# Minibinder variants against the cell fate regulator YlbF

The target was the cell fate regulator YlbF from Tissierellia, a member of the YheA/YmcA/DUF963 family; the sequence used may represent a single domain. Its binding site was largely helical, with nonpolar side chains interspersed among glutamines and charged residues.

Target sequence: MNAYDEAHRLAKSIKESDEYKEYLEKQKKAFLNEKNKEMIEDLRQRAFEIQMEQLSGNEVSEEKVEKVQKLQDVLMLNPDIKDYFMAEMRFSQLIADIYDIIEEAVNVDIEEK

Starting minibinder, 73 residues: SPNGLSPLANLLATMIYVKPGLERSTRRYRRDVEGGSGREARRAARRLHRDFRALFARLAAALAEAQEEMRRQ

The predicted pose of the binder on its target:
Amino acid sequence: MNAYDEAHRLAKSIKESDEYKEYLEKQKKAFLNEKNKEMIEDLRQRAFEIQMEQLSGNEVSEEKVEKVQKLQDVLMLNPDIKDYFMAEMRFSQLIADIYDIIEEAVNVDIEEK
Amino acid sequence: SPNGLSPLANLLATMIYVKPGLERSTRRYRRDVEGGSGREARRAARRLHRDFRALFARLAAALAEAQEEMRRQ
Repeated sequence: MNAYDEAHRLAKSIKESDEYKEYLEKQKKAFLNEKNKEMIEDLRQRAFEIQMEQLSGNEVSEEKVEKVQKLQDVLMLNPDIKDYFMAEMRFSQLIADIYDIIEEAVNVDIEEK
Repeated sequence: SPNGLSPLANLLATMIYVKPGLERSTRRYRRDVEGGSGREARRAARRLHRDFRALFARLAAALAEAQEEMRRQ
């Protein structure tokens, strides 16, 4: 048994997880309304642009931040969109936890000495 | 949050580039090892590992803040 075989089994386990299934289910439901899908994508893009300004050392516009917050507040009133964001958070946590397990094992084996 | 965004907004933005970032780093790795020596392959593997570590560290940080916000609500 080798690491590639285990990685494939892990990928299968992720696809069978409750977190992944709920994420896909909630995404599908939230995206049924094309306008809602567009607003979700707009929120992500606007927030990403602000992150890039911060990382570039530029002053972040308070006006841009306020517009993102207002859009998020409106979207969070929709239970399907809120459920989608919560499911995404839970799935992202699963992926982060799995990466931590892998990183801890690899980090021990590849110390720079 | 240092940029003024809510923790949820930061998480949603971070999700945009995690997968594409991993894909770009993987493509670079493949190119770097294809024509290289064993020494060059080890150097390429270390770069891939640093790239993955950086991307997942940003994801983990965004998740921690978003989860803390949800607990307060």

The binder's N-terminal loop and helix 1 lay mainly against target residues between L43 and F85, while helix 2 ran along the target from M86 to E103. All structures and binding outcomes were computed from models of the complex, and none was measured. Each variant was compared with its parent sequence, the best design at that point. Mutations always refer to the binder.

## 1. F56L

Modelled in complex with the target, the F56L variant seemed no different as a binder. In helix 2, leucine rested against target Y99 as phenylalanine had, although a backbone hydrogen bond between binder R53 and that tyrosine was lost. The contact apparently did not require an aromatic ring. The starting design remained the parent sequence.

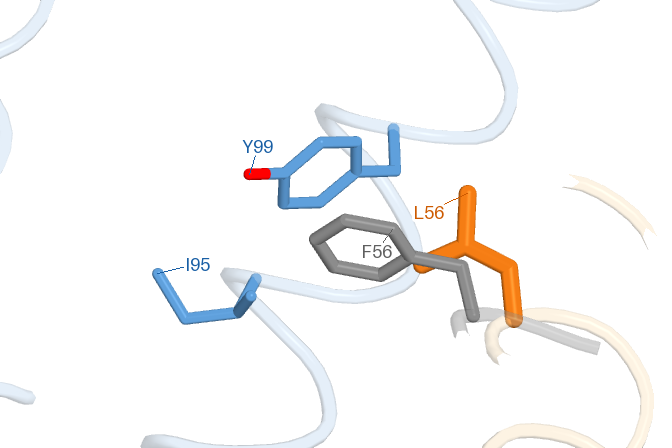
F56L beside target I95 and Y99, with the old side chain in gray, the new one in orange and target residues in blue. In every panel, a dashed line is a polar contact in that particular model; the text goes by what most predictions agree on, which may be fewer bonds.

## 2. M70F

Introduced into the parent sequence, M70F preserved predicted binding. This methionine, late in helix 2, lay against target M86 and M89. Phenylalanine kept those contacts and also reached target M76, while binder R53 lost its backbone hydrogen bond with target Y99. The flexible methionines of the target seemed to accommodate a ring without net benefit, and the mutation was not kept.

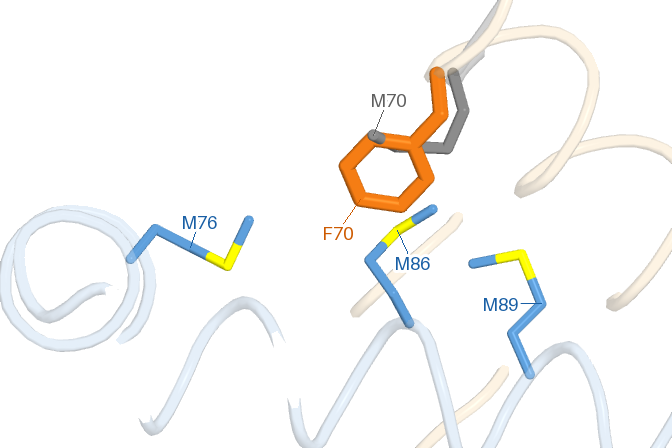
M70F with target M76, M86 and M89.

## 3. L59S

According to the prediction, L59S made the binder far worse at holding the target. L59, in helix 2, had only grazed target S92 and A96, and the variant could not be placed reliably on the target. Such light contact did not explain so large a loss. The leucine may have supported the binder's own helical packing, which a small polar serine would do poorly.

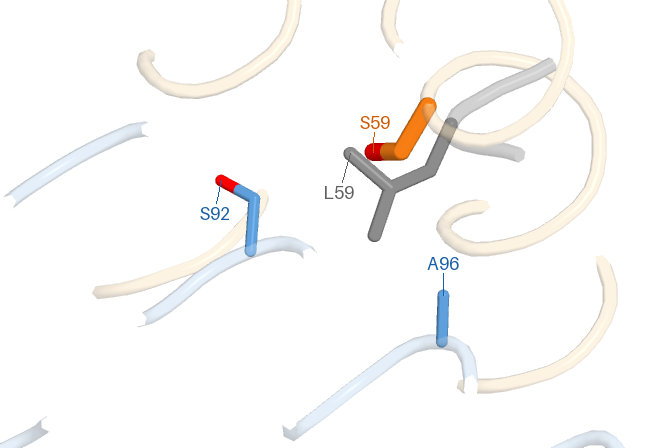
L59S with target S92 and A96.

## 4. A60K

With A60K present, the binder's predicted hold on the target tightened. Alanine at this helix 2 position had made no consistent contact, whereas lysine formed a salt bridge with target D100. A long, positive side chain suited this acidic stretch, though the comparison did not separate the salt bridge from other effects of replacing alanine. The variant became the parent sequence.

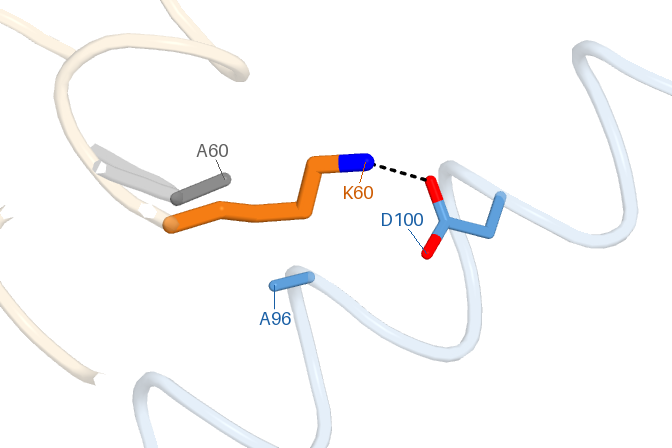
A60K with target A96 and D100.

## 5. P2S

The P2S mutation did not appreciably change modelled binding. Proline and serine both skimmed target Q54 from the N-terminal loop, suggesting a peripheral position. Elsewhere, binder K60 settled against target D100, while binder H49 lost contact with target I110 and binder A66 with target M89. The parent sequence kept its proline.

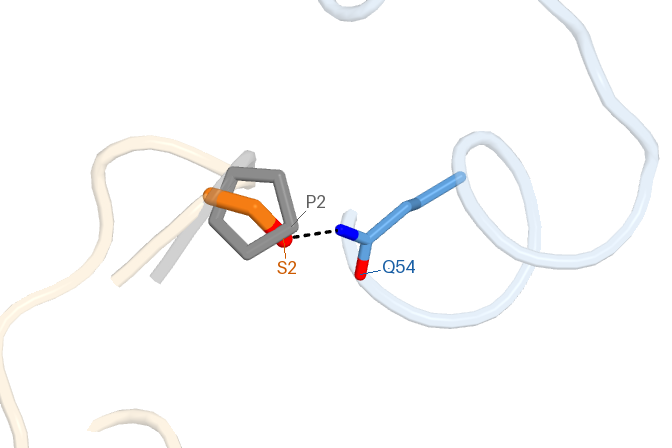
P2S beside target Q54.

## 6. A9R

Predicted affinity after A9R stood far below that of the parent sequence. In helix 1, alanine had made light contact with target A47, V68 and Q72. The variant gave no dependable bound arrangement, so its contacts could not be read. The likeliest explanation was that alanine occupied a space too tight for a long, charged arginine.

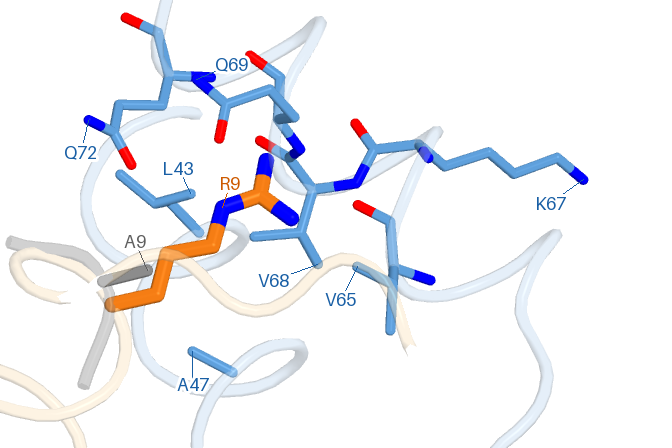
The A9R variant laid onto the parent's pose, with nearby target residues including A47, V68 and Q72.

## 7. L8E

The L8E variant appeared to be a weaker binder in the modelled complex. Leucine in helix 1 had nestled against target Q72, M76 and F85, but glutamate retained only a faint contact with Q72. Binder R58 gained contact with target L55, and binder H49 left target I110. The loss probably came from putting a charge at a largely hydrophobic patch and giving up its packing.

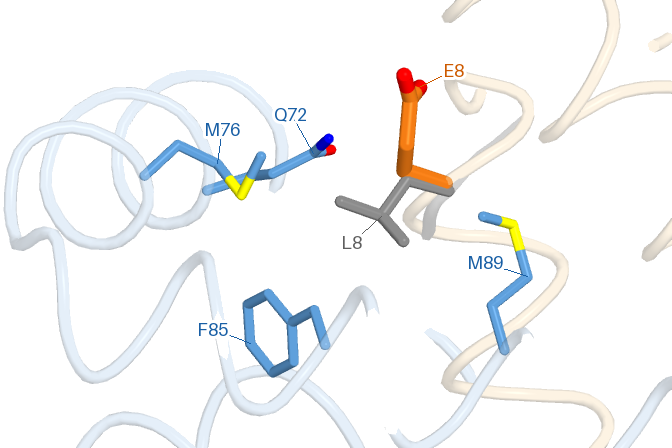
L8E with target Q72, M76, F85 and M89.

## 8. L63M

Built into the parent sequence, L63M loosened predicted binding. Leucine in helix 2 had contacted target M89, S92 and Q93, and methionine no longer engaged M89. Other losses included the contact of binder M15 with target S92 and the salt bridge from binder R53 to target E103. Since both side chains are hydrophobic, leucine's branched shape probably mattered for seating the helix.

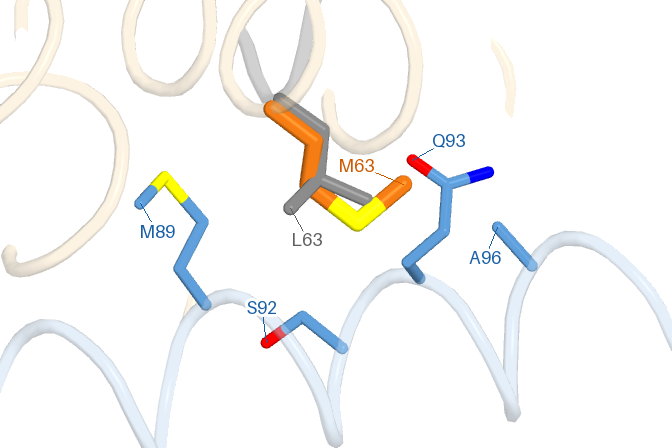
L63M with target M89, S92, Q93 and A96.

## 9. R42Q

In the prediction, R42Q left the binder no better or worse at holding the target. Arginine in helix 2 had only brushed E112 in a target loop, and glutamine made no lasting contact. The opposite charges apparently contributed little at this edge of the interface. The mutation was not carried forward.

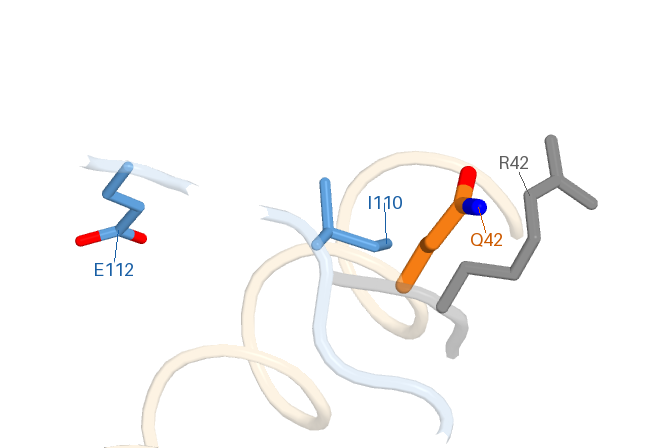
R42Q with target I110 and E112.

## 10. F56E

Once F56E was present, the binder's modelled grip loosened. In this parent sequence, phenylalanine lay against target I95 and Y99. Glutamate still met Y99, but lost I95 and brought a negative charge close to target D100 and E103. Several other contacts shifted as well. Given that leucine had been tolerated here, charge repulsion and reduced hydrophobicity were more plausible causes than loss of the ring.

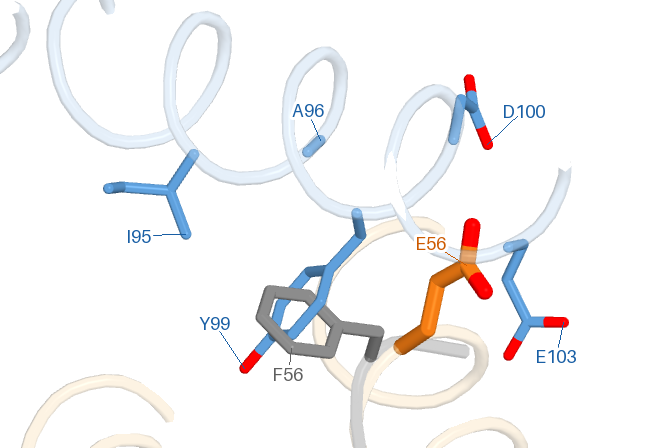
F56E with target I95, A96, Y99, D100 and E103.

## 11. I16K

The I16K mutation made little difference to computed binding. Isoleucine in helix 1 had leaned on target R44 and F48. Lysine maintained those contacts and added packing and a hydrogen bond with target Q45. Its hydrocarbon stem presumably stood in for isoleucine, but the extra polar contact brought no evident advantage, and I16 stayed.

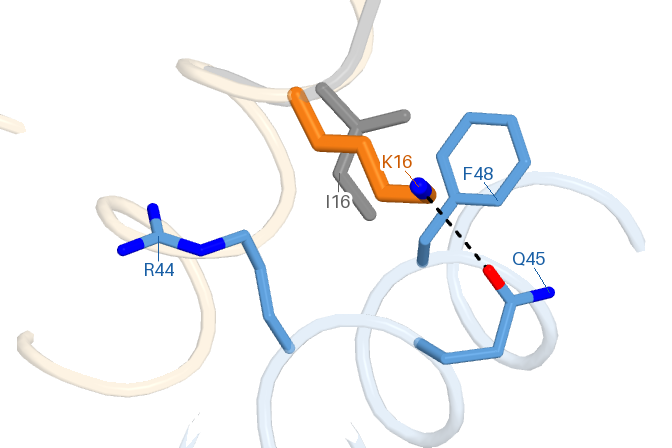
I16K with target R44, Q45 and F48.

## 12. S6L

After S6L, predicted affinity fell below that of the parent sequence. Serine in the N-terminal loop had formed a hydrogen bond with target Q72, whereas leucine lay against target Q69. Contacts along helix 1 also rearranged: binder A9 gained a backbone hydrogen bond with target Q72, for example, and binder L12 lost target L43. The small hydroxyl side chain may have helped position the start of that helix.

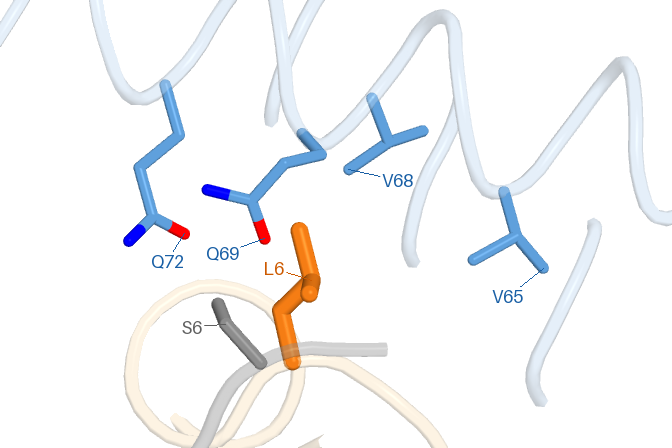
S6L with target V65, V68, Q69 and Q72.

## 13. M70G

Modelled with the target, the M70G variant looked like a weaker binder. Glycine had no side chain to replace methionine's contacts with target M86 and M89, and binder L63 also lost its contact with target M89. Together with the tolerance of phenylalanine, this suggested a need for hydrophobic bulk. Glycine may also have frayed the end of helix 2.

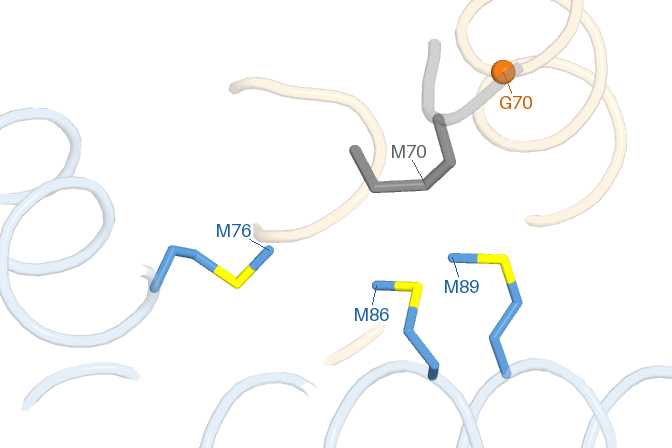
M70G with target M76, M86 and M89.

## 14. M15L

Placed in the parent sequence, M15L tightened predicted binding. Methionine in helix 1 had contacted target S92, while leucine sat against target E88. Binder K60 gained packing against target D100, and binder L12 lost a backbone hydrogen bond with target R44. The less flexible leucine may have fitted well along the hydrocarbon part of the glutamate. This variant, carrying A60K and M15L, became the parent sequence.

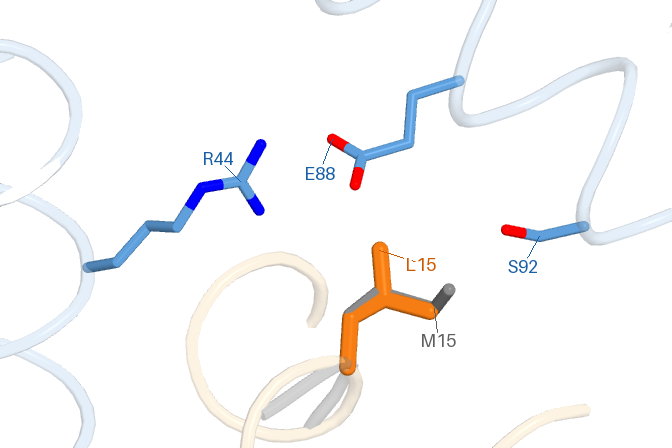
M15L with target R44, E88 and S92.

## 15. L15Y

According to the model, L15Y made the binder worse at holding the target. Leucine's packing against target E88 gave way to glancing contacts with target E88 and S92. In helix 2, K60 reached target A96 and M70 reached target M76, but A66 lost target M89. The large, rigid ring probably fitted this space less well than a compact aliphatic side chain, and L15 was retained.

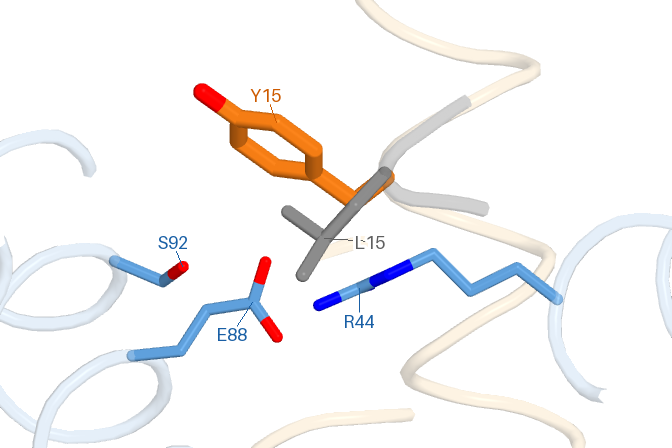
L15Y with target R44, E88 and S92.

## 16. P20Q

With P20Q in place, the binder's computed hold grew firmer. Proline in helix 1 had no persistent target contact, and glutamine only lightly met target F48. Nearby, binder Y17 exchanged its contact with target F48 for one with target L55. Direct contact explained little of the gain; removing proline may have regularized the helix and repositioned Y17. The mutation joined A60K and M15L in the parent sequence.

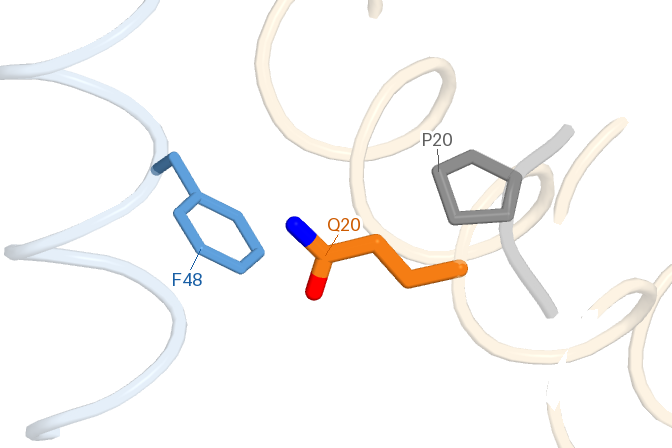
P20Q beside target F48.

## 17. H49L

The H49L mutation left predicted binding about the same. Histidine in helix 2 had rested on target V108 in this parent sequence, and leucine rested on target I110 instead. Trading one nonpolar partner for another near the target's C-terminus seemed to be an even exchange. H49 was retained.

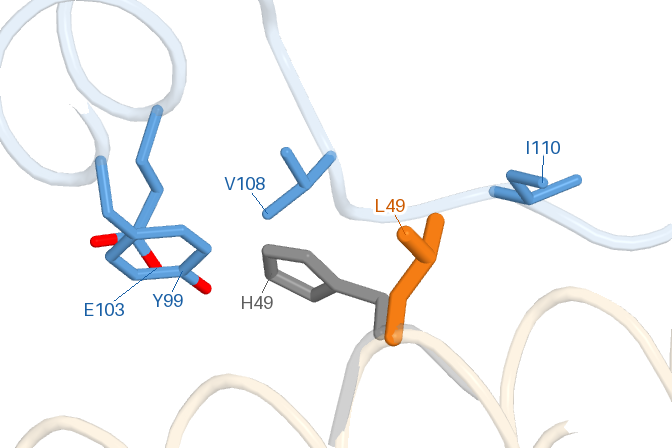
H49L with target Y99, E103, V108 and I110.

## 18. K60S

Expected affinity after K60S stood level with that of the parent sequence. Lysine's packing and salt bridge with target D100 disappeared, and serine made only marginal contact with target A96. The salt bridge was therefore apparently dispensable in this background, despite the earlier gain from A60K. The contacts did not explain why, and K60 stayed.

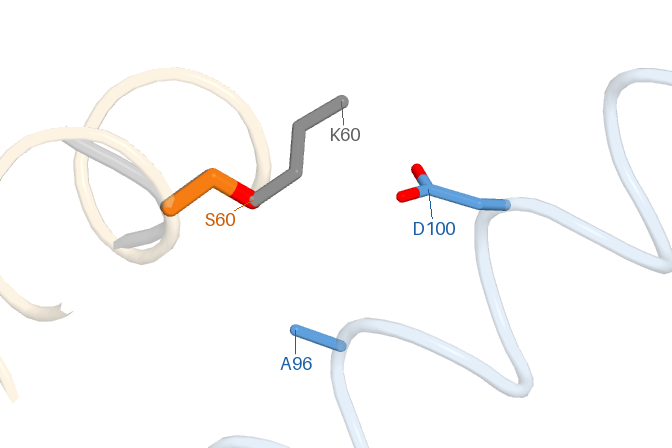
K60S with target A96 and D100.

## Final design

The best design overall was variant 16, which combined A60K, M15L and P20Q. Its predicted binding was far better than that of the starting design, and its interface was modelled with confidence.

Final sequence: SPNGLSPLANLLATLIYVKQGLERSTRRYRRDVEGGSGREARRAARRLHRDFRALFARLKAALAEAQEEMRRQ

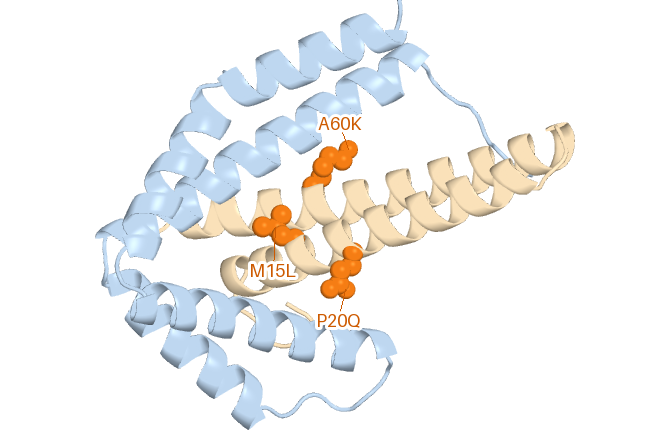
The final complex, with the target in pale blue, the binder in pale orange and the side chains changed by A60K, M15L and P20Q as orange spheres.

## What the predictions favored for this target

In the N-terminal loop and helix 1, the predictions favored hydrophobic packing bordered by hydrogen bonds to glutamines. Binder L8 covered target M76 and F85, and serine at binder position 6 bonded to target Q72. Small alanine was preferred to arginine at position 9, leucine to methionine or tyrosine at 15, and glutamine to proline at 20. Binder L5, L11, L12, A13 and Y17 supplied further packing, and binder N10 and T14 bonded to target Q51, although none of these was varied.

Along helix 2, the models favored a hydrophobic residue, phenylalanine or leucine, at position 56 against target Y99. They also favored leucine at 59 and 63, and methionine or phenylalanine at 70 against the target's methionine patch. Lysine at 60 improved on alanine opposite target D100, though serine later did about as well. The salt bridge from binder R53 to target E103 and the hydrogen bond from binder Q67 to target Q93 were present but not tested directly. Binder positions 2, 16, 42 and 49 each tolerated the substitution tried.

The predictions argued against acidic side chains at binder positions 8 and 56, leucine at 6, tyrosine at 15, methionine at 63 and glycine at 70. The largest predicted losses came from A9R and L59S, so a position with little direct target contact was not necessarily free to change.